Client: The target is a bacterial RidA family protein, with the sequence MIDTAKKEVIRPERGIHPLPWPYSHGIKVGNLLFIAGQVALDEELRLIGPGDAEAQARQTWKNIQTVVEAAGGKVTDVVRVTTYLADLADVDAIHKVRKEFFPSGDFPTATVVQAAKLGLPGLLLETEAFAIIGCS
The starting binder is this minibinder: GSNLKYIVVIRVRDGDKVTYNIFSFYEGSPEEIKAKKFIEENKDKIEKIFELVIDYKTETFEGGKIYKKKN

The predicted pose of the binder on its target:
Amino acid sequence: MIDTAKKEVIRPERGIHPLPWPYSHGIKVGNLLFIAGQVALDEELRLIGPGDAEAQARQTWKNIQTVVEAAGGKVTDVVRVTTYLADLADVDAIHKVRKEFFPSGDFPTATVVQAAKLGLPGLLLETEAFAIIGCS
Amino acid sequence: GSNLKYIVVIRVRDGDKVTYNIFSFYEGSPEEIKAKKFIEENKDKIEKIFELVIDYKTETFEGGKIYKKKN
Repeated sequence: MIDTAKKEVIRPERGIHPLPWPYSHGIKVGNLLFIAGQVALDEELRLIGPGDAEAQARQTWKNIQTVVEAAGGKVTDVVRVTTYLADLADVDAIHKVRKEFFPSGDFPTATVVQAAKLGLPGLLLETEAFAIIGCS
Repeated sequence: GSNLKYIVVIRVRDGDKVTYNIFSFYEGSPEEIKAKKFIEENKDKIEKIFELVIDYKTETFEGGKIYKKKN
């Protein structure tokens, strides 16, 4: 039972971009952390890795890691991801980067789909995630 | 370029309170004037300004921090 836990908005002070849109980077309820879709924007709202899915996946995971750490966890606490690709031909790039962030091989559950369009021009991917803080 | 969309994010600190103030406008619109007026009126409390410039015709954008208060 996840009892009595209040919703906590996770607002990392550094390492991730501010949000010009009406959502939160993360919401924590007890040890459950819901992570908004992350994209390859750095802390200053610059697109990292234009045309480069591997570079974009790596920045995206750095952003996920920042949210998890701000919630008191570590990136290996992520248990679920969904990745939206502009082009499914880039699936190998996202798998390569996932191996970098989960070196033990204990990977999160995952979905990958091709999206018709992502939220800003030049984005090749977006990953949303769910973590259980302290589970790894 | 008359079709450029700007999103300006202004971090304002007033004591312990931090707010993010967002202005979204096309170049030359009345909303651009509101953004400039806000910046002028709050100059001493602004910590950071970020800007996104989106060109829907070329399907590109540029983002970046365009101001940071020195401390």

Consultant: All the structures and binding outcomes here are computed predictions, and none is measured in an assay.

Client: Estimate whether Val9→Ala/Ile22→Leu in the binder improves, impairs, or maintains binding.

Consultant: It likely impairs it. In the starting design, Val9 rests against the target's Pro18 and Pro20, and Ile22 against Pro20. The variant has no reliable bound structure. A shorter side chain and a differently branched one may fit these proline rings less well, so the start remains the parent sequence.

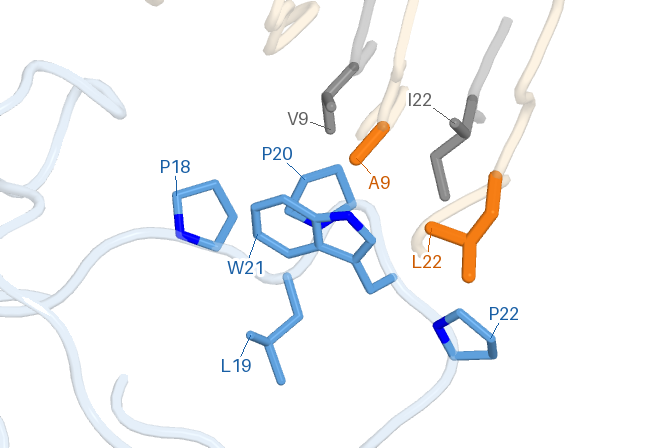
Val9→Ala/Ile22→Leu near target residues Pro18 to Pro22, with old side chains in gray, new ones in orange and the target's residues in blue. Only one of the repeated predictions is pictured each time, with dashes for its possible hydrogen bonds; the text counts only contacts that most of the models share.

Client: Is the Phe61→Tyr variant worth pursuing for binding?

Consultant: Yes, it is predicted to bind better. On the binder's fourth strand, Tyr61 keeps phenylalanine's contacts with the target's Leu41, Leu47, Leu120 and Pro121, and adds a hydrogen bond to the backbone of target Leu45. The hydroxyl seems to supply a polar anchor without sacrificing hydrophobic packing. Binder Glu59 also gains a salt bridge with target Lys117. This becomes the parent sequence.

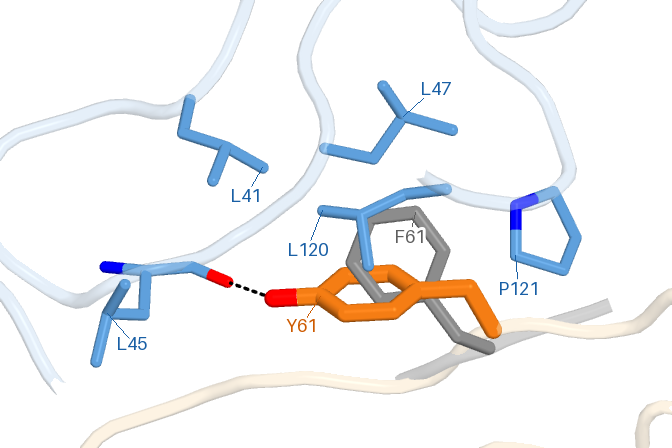
Phe61→Tyr with target Leu41, Leu45, Leu47, Leu120 and Pro121.

Client: Does Phe50→Tyr/Tyr61→Phe tend to improve or spoil binding?

Consultant: It tends to spoil it in the predictions. Tyr50 touches the target's Pro18, Glu44 and Leu45 just as Phe50 does, while Phe61 gives up the hydrogen bond to the Leu45 backbone. That loss is a plausible cause, though the new hydroxyl at 50 may also matter.

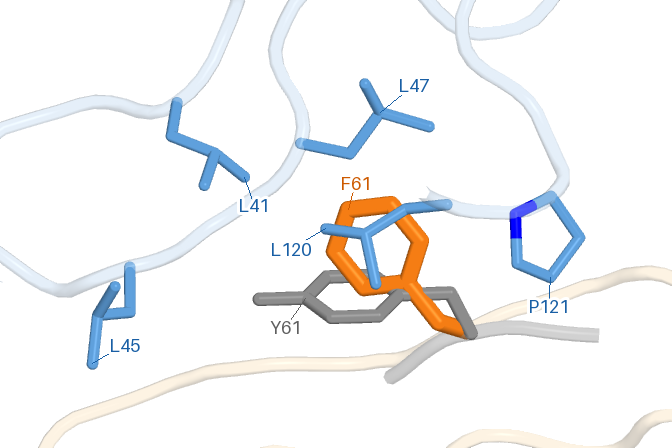
Tyr61→Phe with target Leu41, Leu45, Leu47, Leu120 and Pro121.

Client: Estimate the effect of Leu52→Ile/Glu59→Gln on binding.

Consultant: It likely improves it. Ile52, on the third strand, meets the target's Trp21 and Leu45 as leucine does. Gln59 loses the salt bridge and only grazes target Lys117 and Pro121. These contacts don't explain the gain; isoleucine's preference for strands might contribute, but neither mutation is tested alone. Both enter the parent sequence.

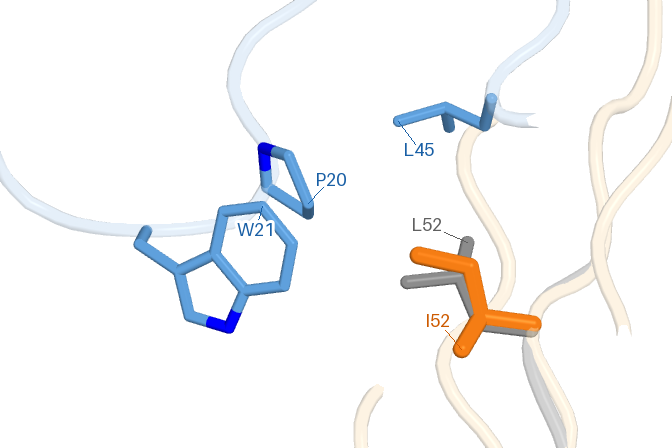
Leu52→Ile with target Pro20, Trp21 and Leu45.

Client: Is Ile52→Ala/Tyr61→Glu worth pursuing?

Consultant: No, it is predicted to bind far worse, with no dependable placement on the target. Alanine has little to offer the target's Trp21 and Leu45, and glutamate puts a charge where the tyrosine ring lies among leucines. Either could undermine the hydrophobic interface.

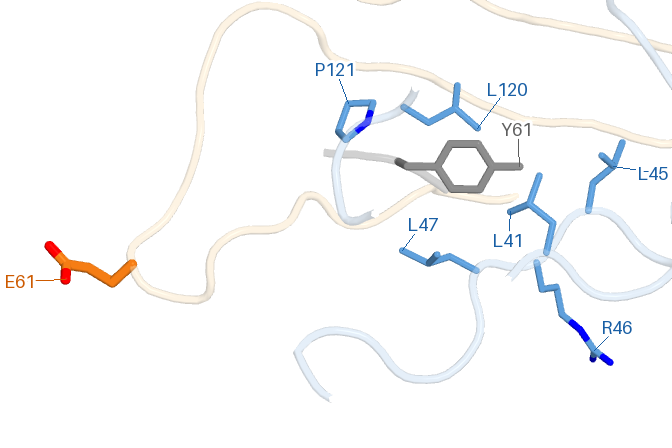
Tyr61→Glu, laid onto the earlier design's pose, with target Leu41, Leu45, Arg46, Leu47, Leu120 and Pro121.

Client: Tell me whether Phe50→Asn/Ile54→Phe tends to improve or spoil binding.

Consultant: It is expected to spoil it badly. In the parent sequence, Phe50 spans the target's Pro18, Glu44 and Leu45, and Ile54 touches Pro121. The variant's binding mode is uncertain. Small, polar asparagine probably cannot replace the ring, and phenylalanine at 54 may be too bulky.

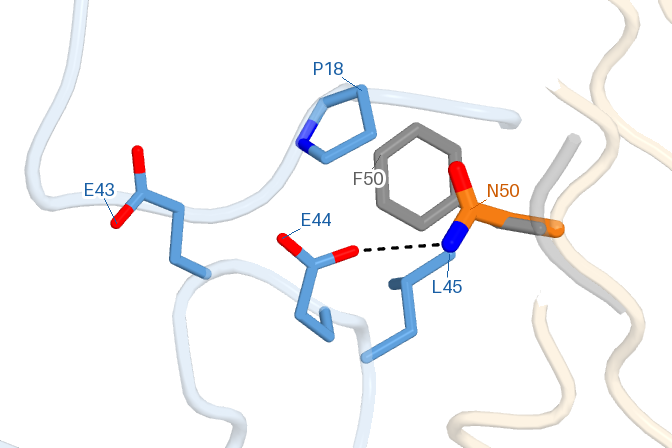
Phe50→Asn with target Pro18, Glu43, Glu44 and Leu45.

Client: Would Tyr61→Leu/Gly63→Trp improve, impair, or maintain binding?

Consultant: It likely impairs it greatly. Leu61 keeps the target's Leu47 and Pro121 but loses Leu41, Leu120 and the hydrogen bond. Trp63, replacing a glycine that hardly touches the target, bonds to the backbone of target Leu45 and lies against Arg46 and Leu47. Other contacts shift too: binder Ile52 trades target Trp21 for Leu41, and binder Lys48 replaces Lys65 at target Glu44. The new contacts apparently don't make up for the disturbed fit.

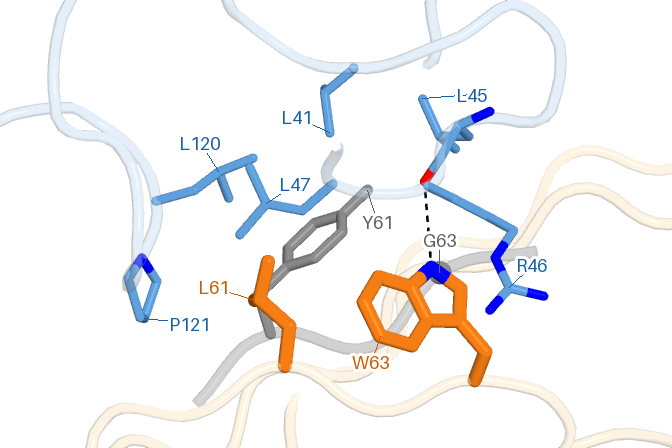
Tyr61→Leu/Gly63→Trp with target Leu41, Leu45, Arg46, Leu47, Leu120 and Pro121.

Client: Is the Ile52→Leu/Lys65→Tyr variant worth pursuing?

Consultant: No, its predicted binding is far worse, and no convincing complex emerges. In the parent sequence, Ile52 touches the target's Trp21 and Leu45, and Lys65 forms a salt bridge with Glu44. Leu52 fits in the starting design, so suspicion falls on the bulky tyrosine, although the pair leaves that unproven.

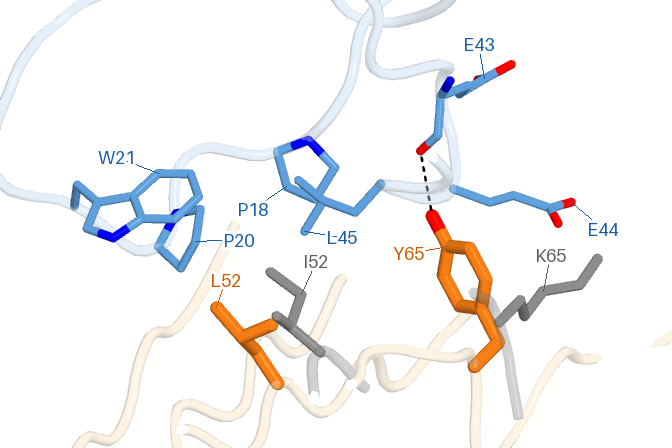
Ile52→Leu/Lys65→Tyr with target Pro18, Pro20, Trp21, Glu43, Glu44 and Leu45.

Client: Does the Gly64→Lys mutation tend to improve or spoil binding?

Consultant: It seems to do neither in the predictions. Like glycine, Lys64 only brushes the target's Glu44, Leu45 and Arg46, and its charge finds no steady partner. The parent sequence keeps glycine.

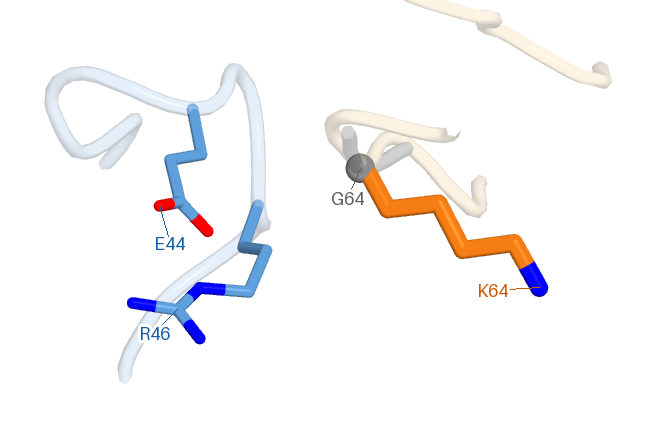
Gly64→Lys with target Glu44 and Arg46.

Client: Estimate how Tyr61→Leu/Gly64→Glu affects binding.

Consultant: It likely impairs it severely. Leu61 reaches the target's Leu47, Leu120 and Pro121, but again misses Leu41 and the bond to Leu45. Glu64 makes no lasting contact, and binder Lys48 again takes over target Glu44 from Lys65. Both Leu61 variants suggest that hydrophobicity alone is insufficient there, though each carries a second mutation.

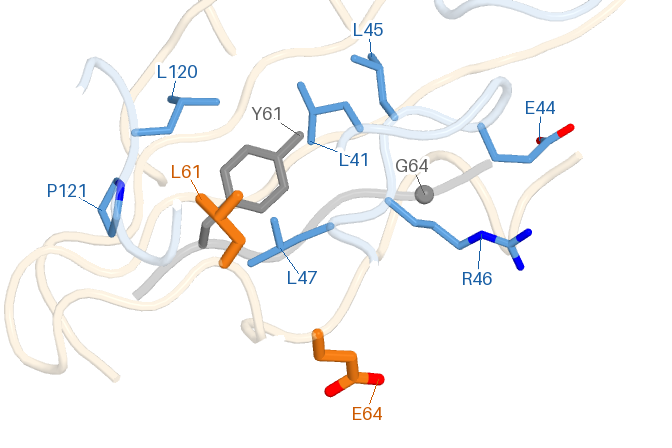
Tyr61→Leu/Gly64→Glu with target Leu41, Glu44, Leu45, Arg46, Leu47, Leu120 and Pro121.

Client: Is Ile7→Ala/Lys65→Ser worth pursuing for binding?

Consultant: No, it is predicted to bind worse. Ile7, on the first strand, lies against the target's Pro20 and Trp21, whereas alanine reaches only Pro20. Ser65 loses the salt bridge to target Glu44, but binder Lys48 supplies another, so the missing tryptophan contact may be the greater cost.

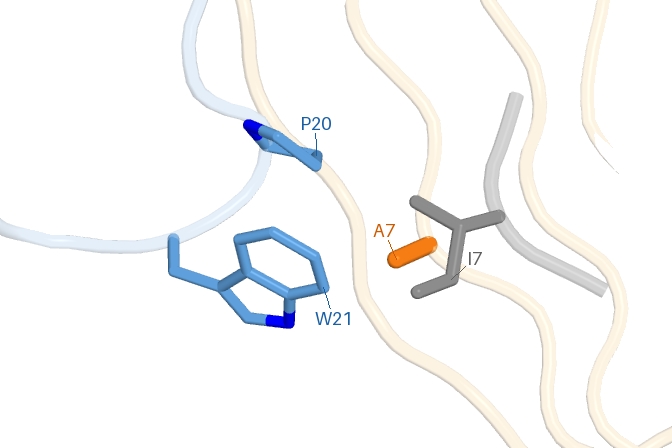
Ile7→Ala with target Pro20 and Trp21.

Client: Does Ile7→Glu/Gln59→Lys tend to improve or spoil binding?

Consultant: It is expected to spoil it by a wide margin. Glu7 hydrogen-bonds to the target's Trp21 but loses isoleucine's packing against that residue and Pro20. Lys59 brings a positive charge close to target Lys117, where glutamine is neutral. Lost packing and repulsion may both contribute.

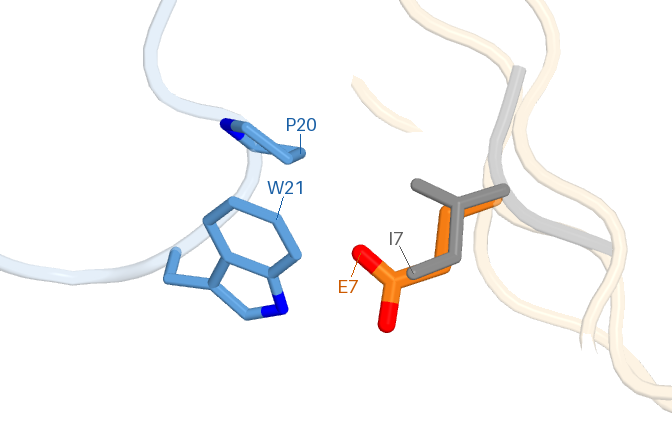
Ile7→Glu with target Pro20 and Trp21.

Client: Estimate whether Ile7→Asn/Gly63→Val improves, impairs, or maintains binding.

Consultant: It likely impairs it greatly. Asn7 still touches the target's Pro20 and Trp21, but offers those rings a polar amide. Val63 presses on target Leu45 and Arg46, and binder Tyr61 loses its hydrogen bond. Binder residues 9, 20 and 22 gain contacts while Phe50 leaves target Glu44, suggesting that added bulk at 63 shifts the binder.

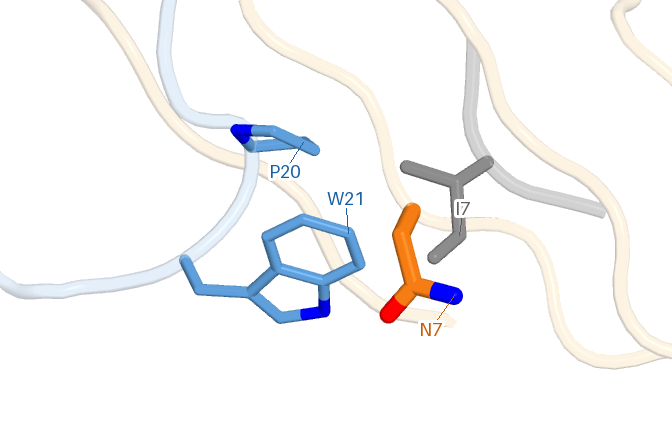
Ile7→Asn with target Pro20 and Trp21.

Client: Is Gly63→Trp alone worth pursuing?

Consultant: No, it is predicted to bind far worse, and the binder has no trustworthy position on the target. Gly63 just skims the target's Glu44, Leu45 and Arg46. Since this mutation stands alone, the loss belongs to it, and I infer that there is too little room for a large side chain.

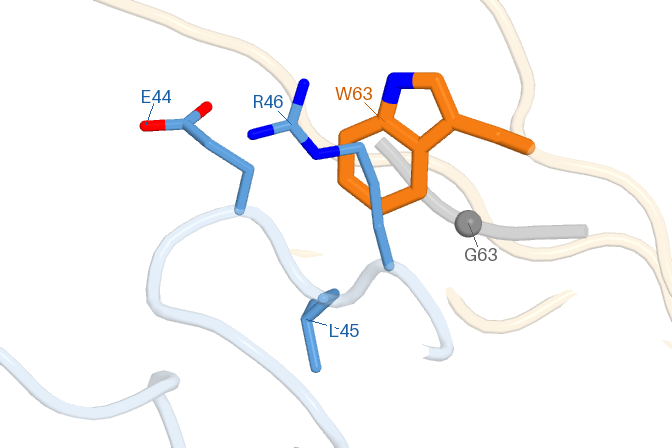
Gly63→Trp with target Glu44, Leu45 and Arg46.

Client: Tell me whether Phe50→Asn/Tyr61→Trp tends to improve or spoil binding.

Consultant: It tends to spoil it severely in the predictions, leaving no reliable complex. Asn50 removes the ring that meets the target's Pro18, Glu44 and Leu45, while Trp61 is larger than tyrosine and lacks its hydroxyl. The other Asn50 variant also fares badly, so this says little about tryptophan itself.

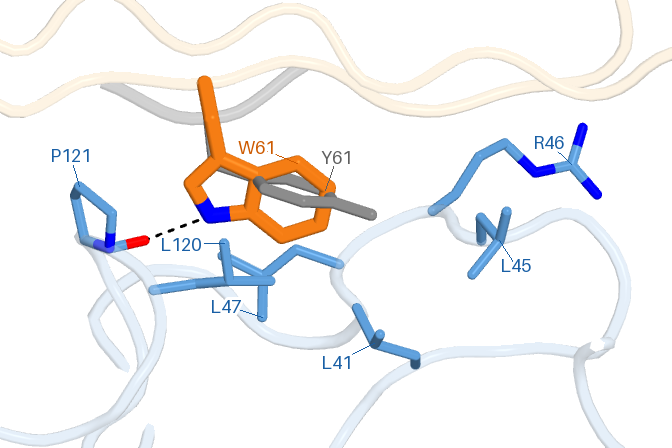
Tyr61→Trp with target Leu41, Leu45, Arg46, Leu47, Leu120 and Pro121.

Client: Estimate the effect of Ile7→Leu/Tyr20→Trp on binding.

Consultant: It likely impairs it. Leu7 keeps the target's Pro20 and Trp21, and Trp20, on the binder's second strand, keeps tyrosine's contact with target Pro18. With the partners unchanged, the contacts don't account for the decline.

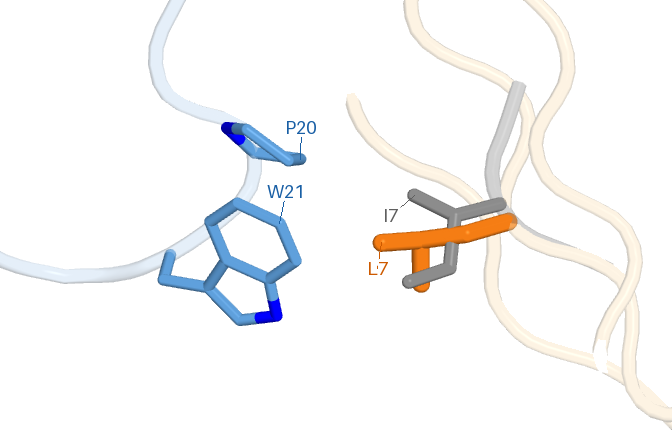
Ile7→Leu with target Pro20 and Trp21.

Client: Is the Ser29→Asp/Lys65→Gly variant worth pursuing?

Consultant: Yes, it is predicted to bind better. Binder position 29 is in a loop, with no steady target contact before or after. Gly65 gives up lysine's packing and salt bridge with the target's Glu44, and binder Lys48 forms the bridge instead. That handover also occurs in poorer variants, so it cannot explain the gain by itself, and neither mutation can take sole credit. Both join the parent sequence.

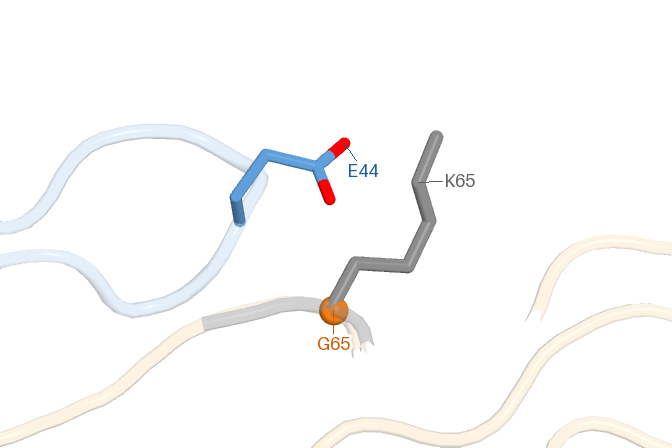
Lys65→Gly with target Glu44.

Client: Does Ile33→Lys tend to improve or spoil binding?

Consultant: It is expected to do neither. Position 33 is in the binder's helix, where neither side chain has a lasting contact with the target. The parent sequence stays as it is.

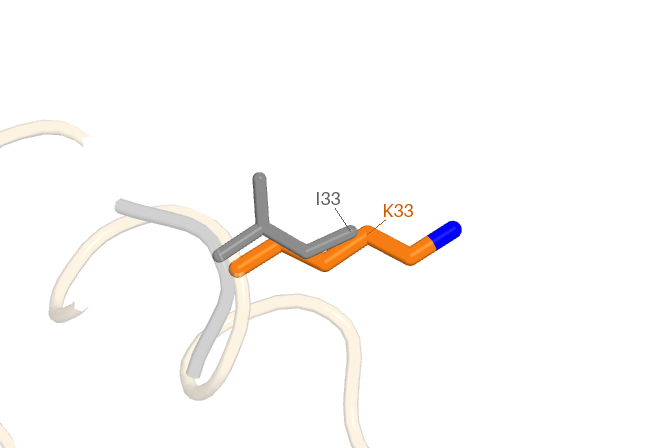
Ile33→Lys, with no target residue near enough to draw.

Client: Would Glu27→Pro/Gly64→Lys improve, impair, or maintain binding?

Consultant: It likely maintains it. Binder loop position 27 has no steady target contact either way. In the current parent sequence, Gly64 makes a backbone-to-backbone hydrogen bond with the target's Glu44, while Lys64 only grazes Glu44, Leu45 and Arg46. That bond appears dispensable, and neither mutation is kept.

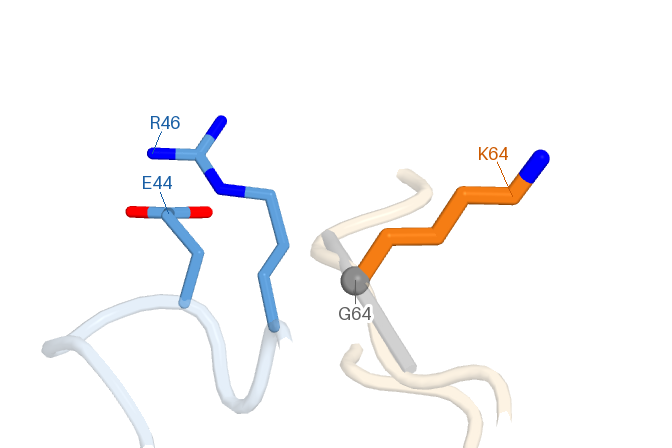
Gly64→Lys with target Glu44 and Arg46.

Client: Which design is best overall?

Consultant: The one carrying Ser29→Asp/Leu52→Ile/Glu59→Gln/Phe61→Tyr/Lys65→Gly. It is predicted to bind far better than the start, with a confidently modelled interface. Its sequence is GSNLKYIVVIRVRDGDKVTYNIFSFYEGDPEEIKAKKFIEENKDKIEKIFEIVIDYKTQTYEGGGIYKKKN

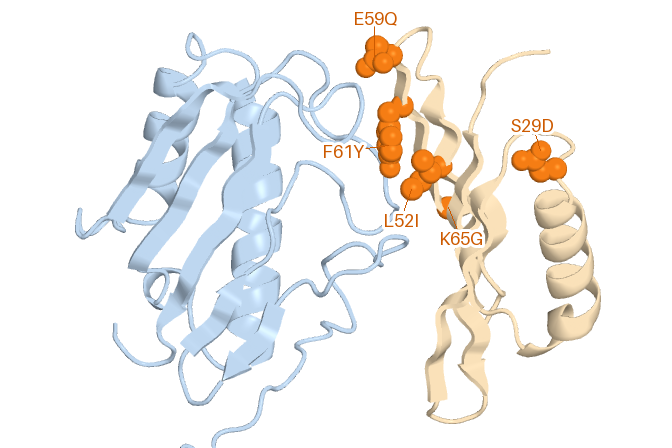
The whole final complex, with the target in pale blue, the binder in pale orange and side chains that differ from the start as orange spheres.

Client: What does this target want from a binder?

Consultant: The predictions favor a largely hydrophobic sheet laid against the target's loops. Binder Ile7, Val9, Tyr20 and Ile22 cover the target's Pro18, Pro20 and Trp21. The aromatic Phe50 reaches target Pro18, Glu44 and Leu45, while the branched Ile52 meets Trp21 and Leu45, and Ile54 meets Pro121. The clearest preference is tyrosine at binder position 61, with its ring among target Leu41, Leu47, Leu120 and Pro121 and a hydrogen bond to the Leu45 backbone.

At the edge, the favored design has binder Lys48 paired with target Glu44, neutral glutamine at 59 and glycine at 63 and 65, while 64 tolerates lysine. The predictions argue against bulk at 63. Less firmly, because those mutations come in pairs, they also argue against small or polar residues at the hydrophobic positions, leucine at 61, a large ring at 65 and a positive charge beside target Lys117.